# Design review of a minibinder for a Sphaerotilaceae response regulator

The surface covered by the binder consisted mostly of loops, bordered by a short stretch of helix, on a response regulator from Sphaerotilaceae. All structures described here, and every gain, loss or unchanged result, were computed rather than measured.

Target sequence: MNTTDAALPVLVVGADRATAELLREWLADSGCAVEEDPSRGSGPGRYALIVVDVPYPRQGKTEPLQRMAHEYPGTPVIALSPTFHPSVEPSGEAARALGVHAVLPKPLHRGTLVAAAHRLLQLPPPPP

Starting design, a 64-residue helical minibinder: SQQRAEMEEHVRRVFGLFRSDVRKGKMTIQEVEEEIVDIASDLGPEDAAIFRELAAPALKRLQQ

One target loop presented Y56, R58 and Q59, and another ran from P82 through T83, F84 and H85, with A94 on the nearby helix. The binder laid its first two helices across these loops. Edits always refer to binder residues.

1. The first variant was M27S+E35T+D38Y. In the starting design, loop residue M27 touched target Y56, while in the second helix E35 met target Y56 and Q59 and D38 met target R58. The predicted effect was strongly negative. No reliable binding pose emerged, perhaps because several supports for the same target loop changed at once.

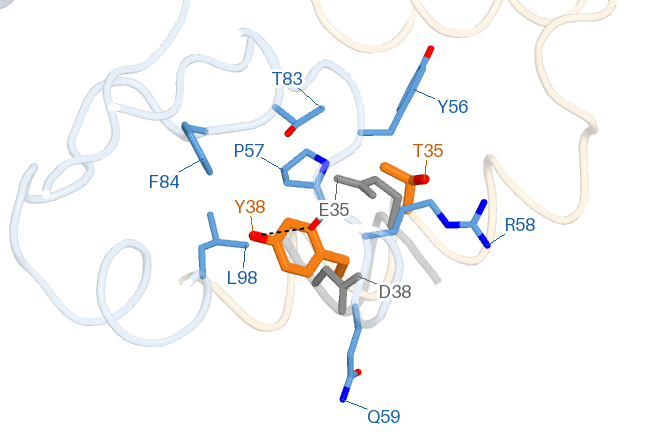
E35T and D38Y near target Y56, R58 and Q59, with old side chains in gray, new ones in orange and target residues in blue. Dashes in these pictures mark polar contacts in a single prediction; some don't hold up in repeat predictions, and the text doesn't count them.

2. L17A+D42Y altered a first-helix leucine that rested on target P82 and a second-helix aspartate that formed a salt bridge with target R58 and touched A94. Predicted affinity fell. Y42 reached target Q59, F84, A94 and L98, while A17 made a backbone hydrogen bond to target Y56 but left P82. Binder R13 also lost target P107. The lost contacts may have outweighed the new aromatic packing.

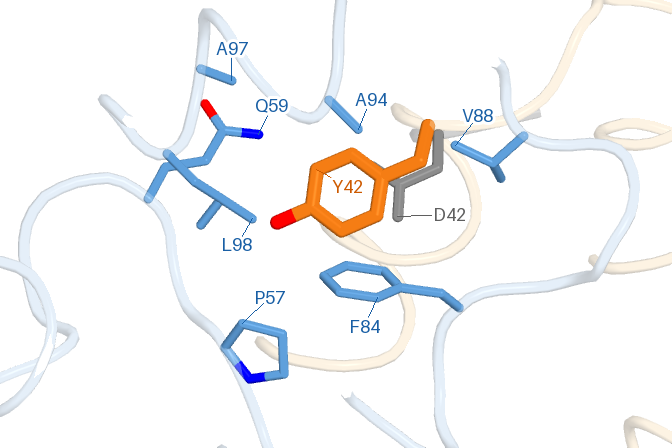
D42Y beside target Q59, F84, A94 and L98.

3. L17E+D42E placed glutamates at the same positions, replacing the leucine on target P82 and the aspartate paired with target R58. Predicted affinity fell sharply. Both interactions survived, and E17 added a backbone hydrogen bond to target Y56, so the contacts did not explain the loss. Placing a charge against a nonpolar proline ring was one possible cost.

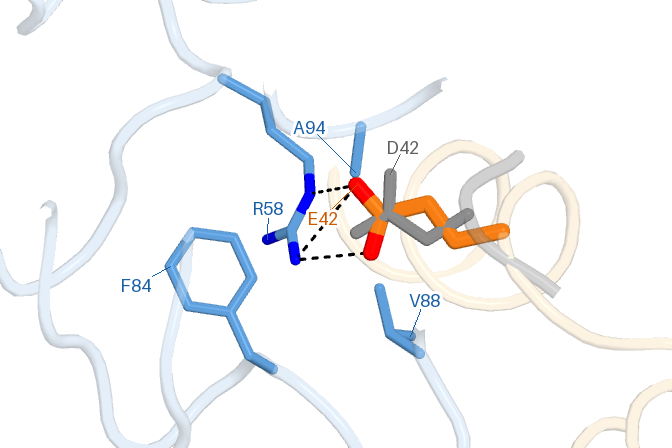
D42E with target R58, F84 and A94.

4. In H10N+L43G, the original first-helix histidine lay against target T83 and H85, and the leucine, in the loop after the second helix, also touched H85. The predicted effect was large and negative. The binder could not be placed with confidence, possibly because the smaller residues left target H85 poorly supported.

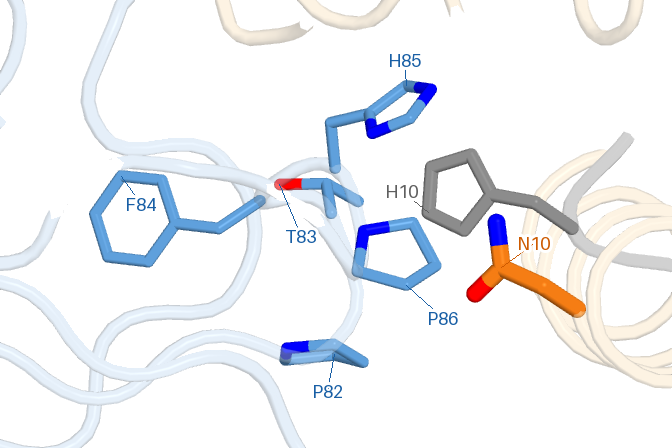
H10N beside target T83, F84 and H85.

5. E6R+E31D+D42W changed two glutamates that only grazed the target, E6 at H85 and E31 at Q59, along with the aspartate that bridged to target R58. Predicted affinity rose, and this variant replaced the starting design as the running best. W42 lay against target P57, F84, A94 and L98, binder D31 and E34 took over the pairing with R58, and R6 stayed peripheral. Binder V14 also met target T83, and binder L17 gained a backbone hydrogen bond to target Y56. The broad indole probably helped by covering a nonpolar patch, although no edit was tested alone.

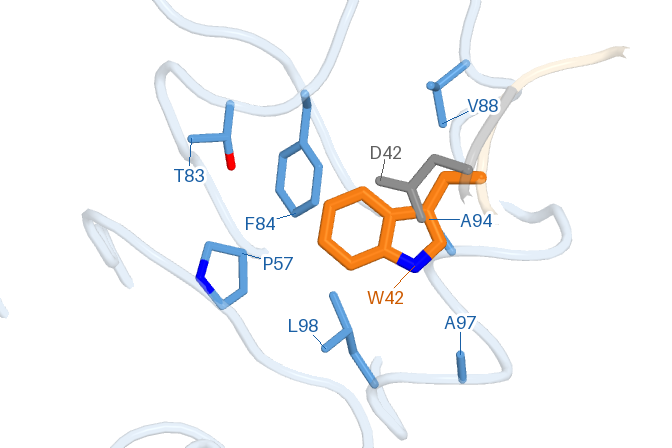
D42W among target P57, F84, A94 and L98.

6. L43I exchanged the loop leucine on target H85 for its isomer. The predicted effect was negative. I43 still touched H85, so the contacts offered no explanation. Branching closer to the backbone may have suited this loop less well.

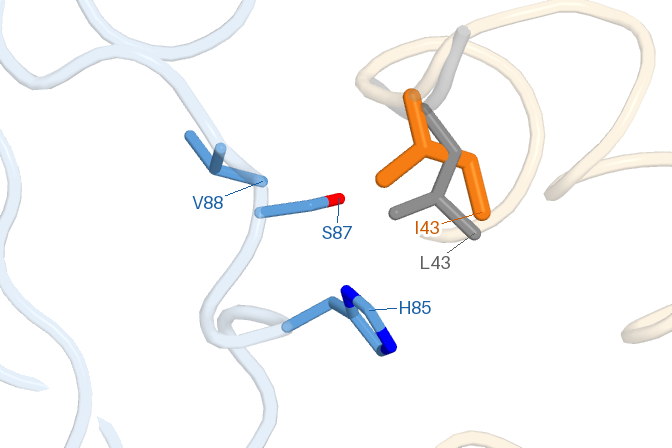
L43I near target H85, S87 and V88.

7. S41E+L43F changed that leucine again, together with a second-helix serine that only brushed target E93. Predicted affinity fell steeply, and the model gave no dependable pose. Repulsion from target E93 and crowding near H85 were both plausible but could not be separated.

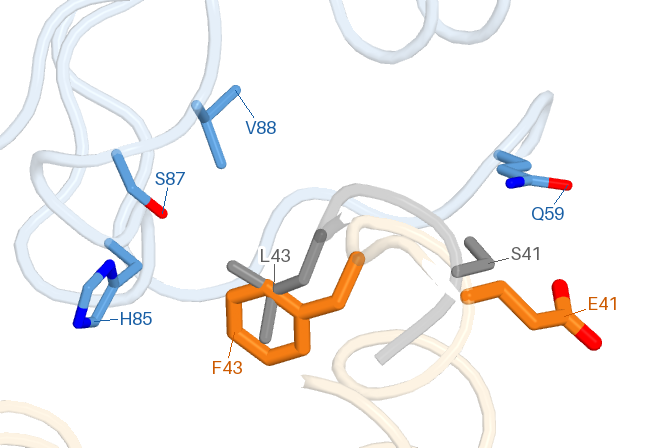
L43F and S41E with target Q59, H85, S87 and V88.

8. W42I+D47N replaced the tryptophan spanning target P57, F84, A94 and L98, and a third-helix aspartate hydrogen-bonded to target S87. The result was a large fall in predicted affinity. N47 preserved the bond, whereas I42 retained target F84 and A94 but lost P57 and L98. Reduced coverage seemed the likelier cause, though removing the charge at binder position 47 could have contributed.

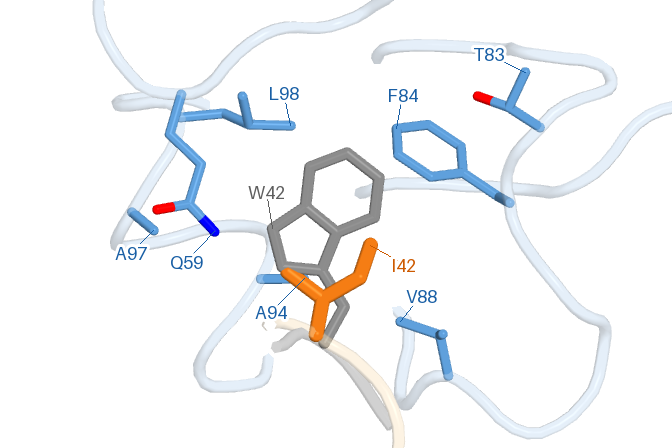
W42I facing target F84, A94 and L98.

9. E35Q substituted an amide for the second-helix carboxylate lying against target Y56. The predicted effect was positive, and the edit joined the running best. Q35 kept that contact and formed hydrogen bonds to the backbone of target Y56 and P57, although binder D31 lost its salt bridge to target R58. Unlike a charged glutamate, glutamine can donate hydrogen bonds to backbone carbonyls, which probably accounted for the gain.

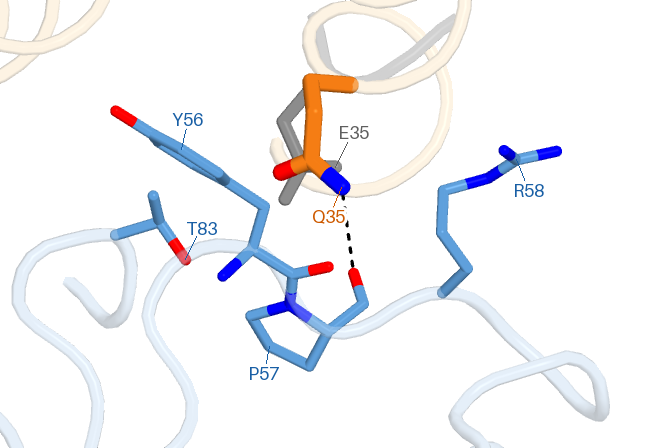
E35Q alongside target Y56, P57 and R58.

10. H10N+F18W+I39V involved three interface residues. H10 touched target T83 and H85 and by now hydrogen-bonded to the T83 backbone, F18 met target Y56, and I39 met target T83. Predicted affinity fell far below that of the running best. N10 held only H85, W18 and V39 made marginal contact, and binder L17 and Q35 lost their hydrogen bonds to target Y56. The fit had apparently loosened at both loops, despite a new bond from binder R13 to the backbone of target P82.

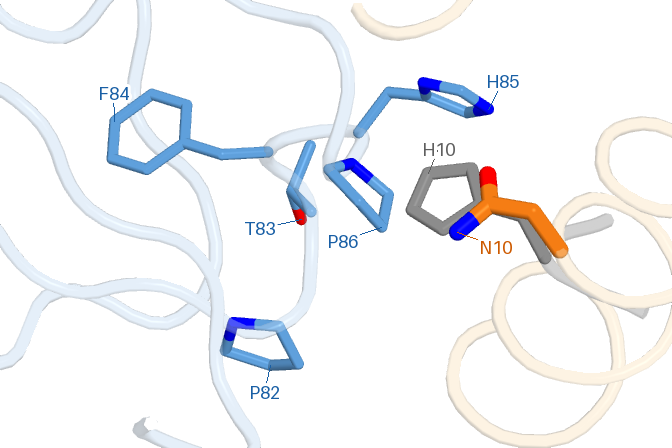
H10N along the target loop from P82 to P86.

11. H10F+I39V+L43K also changed the histidine on target T83 and H85 and the isoleucine on T83, this time with the leucine on H85. The predicted effect was strongly negative. F10 contacted target T83, F84 and H85, but V39 and K43 scarcely reached the target, and binder D47 lost its bond to target S87. Those losses may have masked any contribution from the new ring.

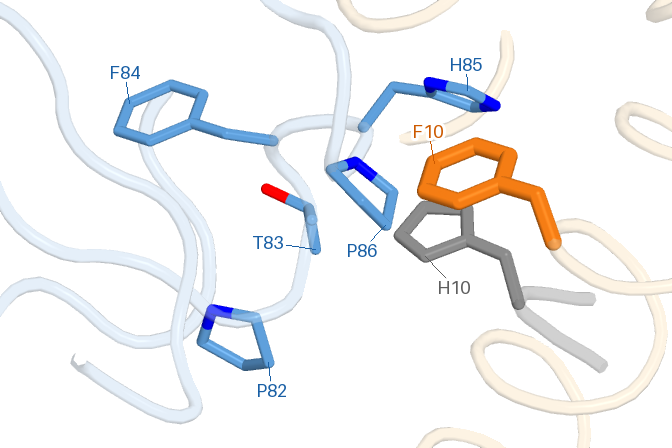
H10F next to target T83, F84 and H85.

12. L43E alone put an acid in place of the leucine against target H85. Predicted affinity was essentially unchanged, and the running best kept L43. E43 made little contact, and the hydrogen bonds from binder Q35 to target Y56 and binder D47 to target S87 disappeared. New contacts may have compensated, as binder H10 reached target P86 and binder Q35 and D38 reached target R58.

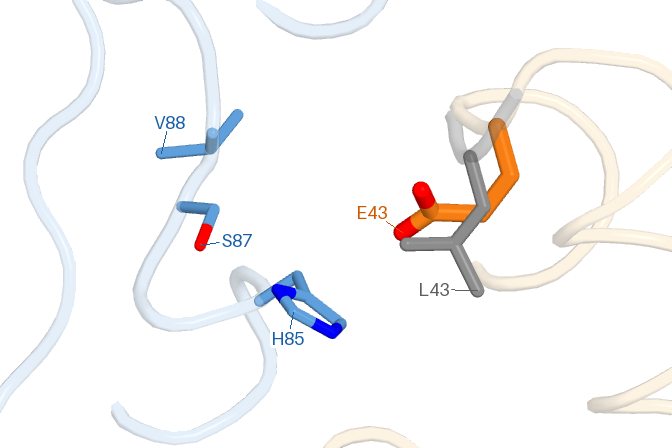
L43E beside target H85, S87 and V88.

13. L17V+D47E shortened the leucine that touched target P82 and made a backbone hydrogen bond to Y56, and lengthened the aspartate bonded to target S87. Predicted affinity fell by a wide margin. E47 kept its bond, but V17 merely rested against Y56. Binder H10 lost target T83, and Q35 lost its bond to target Y56, suggesting that these conservative edits had shifted how the binder sat.

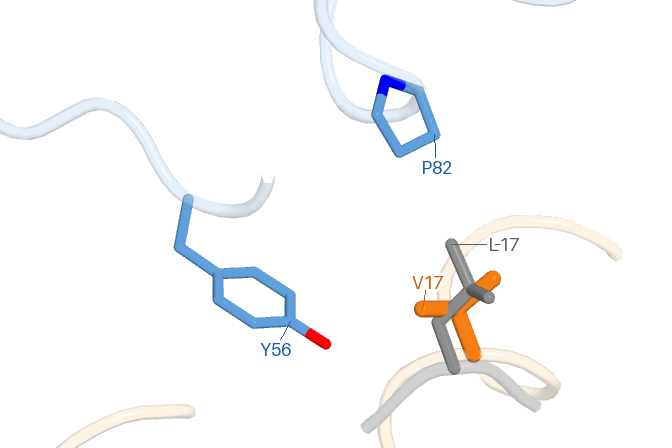
L17V with target Y56 and P82.

14. M7Q+E34Q+L43F replaced the methionine and leucine that both contacted target H85, plus a glutamate salt-bridged to target R58. A large negative effect was predicted. F43 touched target H85 and V88, but Q7 hardly met H85, Q34 lay against R58 without the charge pairing, and binder D47 lost its bond to target S87. The added aromatic contact probably could not offset these losses.

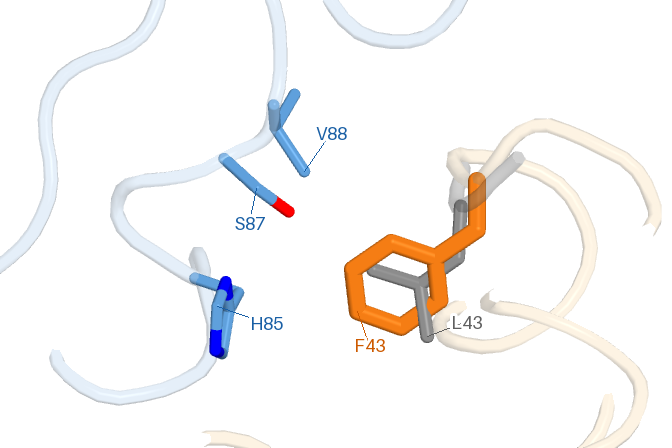
L43F near target H85, S87 and V88.

15. D21P+S41E changed a first-helix aspartate that touched and hydrogen-bonded to target Y56, and the serine at the edge of target E93. Predicted affinity fell. Both new residues made only glancing contact, and binder Q35 lost its bond to the target Y56 backbone. Proline may have disturbed the helix, though the added acid near target E93 could also have been responsible.

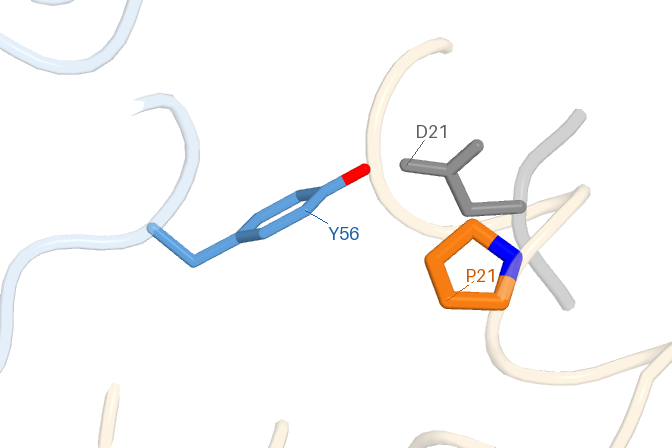
D21P beside target Y56.

16. H10F+D21E edited two hydrogen-bonding residues, the histidine at target T83 and H85 and the aspartate at target Y56. Predicted affinity rose, and both edits entered the running best. F10 lay along target T83, F84 and H85, while E21 only skimmed target P55. Binder F18 moved from target Y56 to T83, binder L17 gained target P55, and binder K26 replaced L17 in making a backbone hydrogen bond to Y56. Better nonpolar packing was a likely reason, but neither edit was isolated. Unlike variant 11, which also carried F10, this design retained I39 and L43.

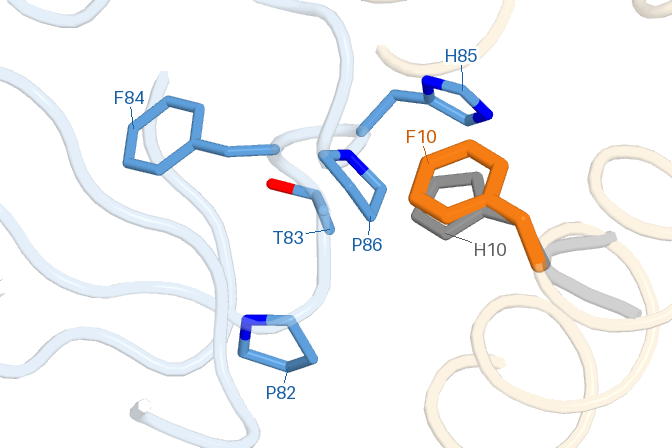
H10F with target P82, T83, F84, H85 and P86.

17. F10Y+M27L+L43A changed the ring on target T83, F84 and H85, the methionine on target Y56 and the leucine on target H85. Predicted affinity fell sharply. Y10 added a hydrogen bond to the target T83 backbone and a contact with P86, and L27 stayed on Y56, but A43 had no stable partner. The contacts newly gained by binder L17, F18 and K26 were also lost, which may have mattered as much as shortening residue 43.

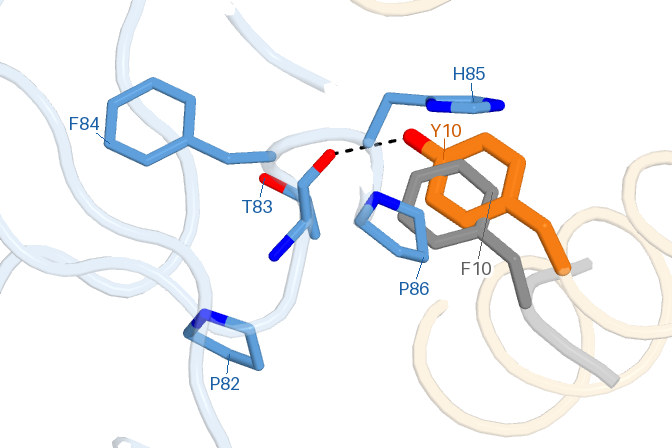
F10Y beside target T83, F84, H85 and P86.

## The best design and what the target favored

Variant 16 was the best overall, carrying E6R+H10F+D21E+E31D+E35Q+D42W. Its predicted affinity was far above that of the starting design, and its interface was modelled with confidence.

Final sequence: SQQRARMEEFVRRVFGLFRSEVRKGKMTIQDVEEQIVDIASWLGPEDAAIFRELAAPALKRLQQ

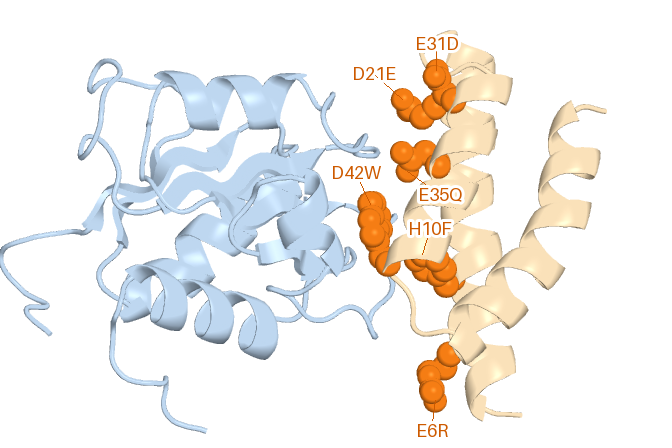
The final complex, with the target in pale blue, the binder in pale orange and side chains that differ from the start as orange spheres.

The predictions favored tryptophan at binder position 42 to cover target F84, A94 and L98, glutamine at 35 to hydrogen-bond to the target backbone around P57, and phenylalanine at 10 along target T83 to H85. Only the glutamine's benefit was shown by a single edit. Around these, the favored design kept nonpolar side chains: V14, F18 and I39 at target T83, M7 and L43 at target H85, L17 at target P55 and P82, and M27 at target Y56. Binder acids supplied polar contacts, with D31 at target R58, D38 at target Q59 and D47 at target S87.

The predictions disfavored variants that replaced binder L17, shrank I39 or W42, or introduced N10, P21 or E41, although each of these came with other edits. No variant that replaced L43 improved the design, and only glutamate was neutral, so leucine remained the safest choice there.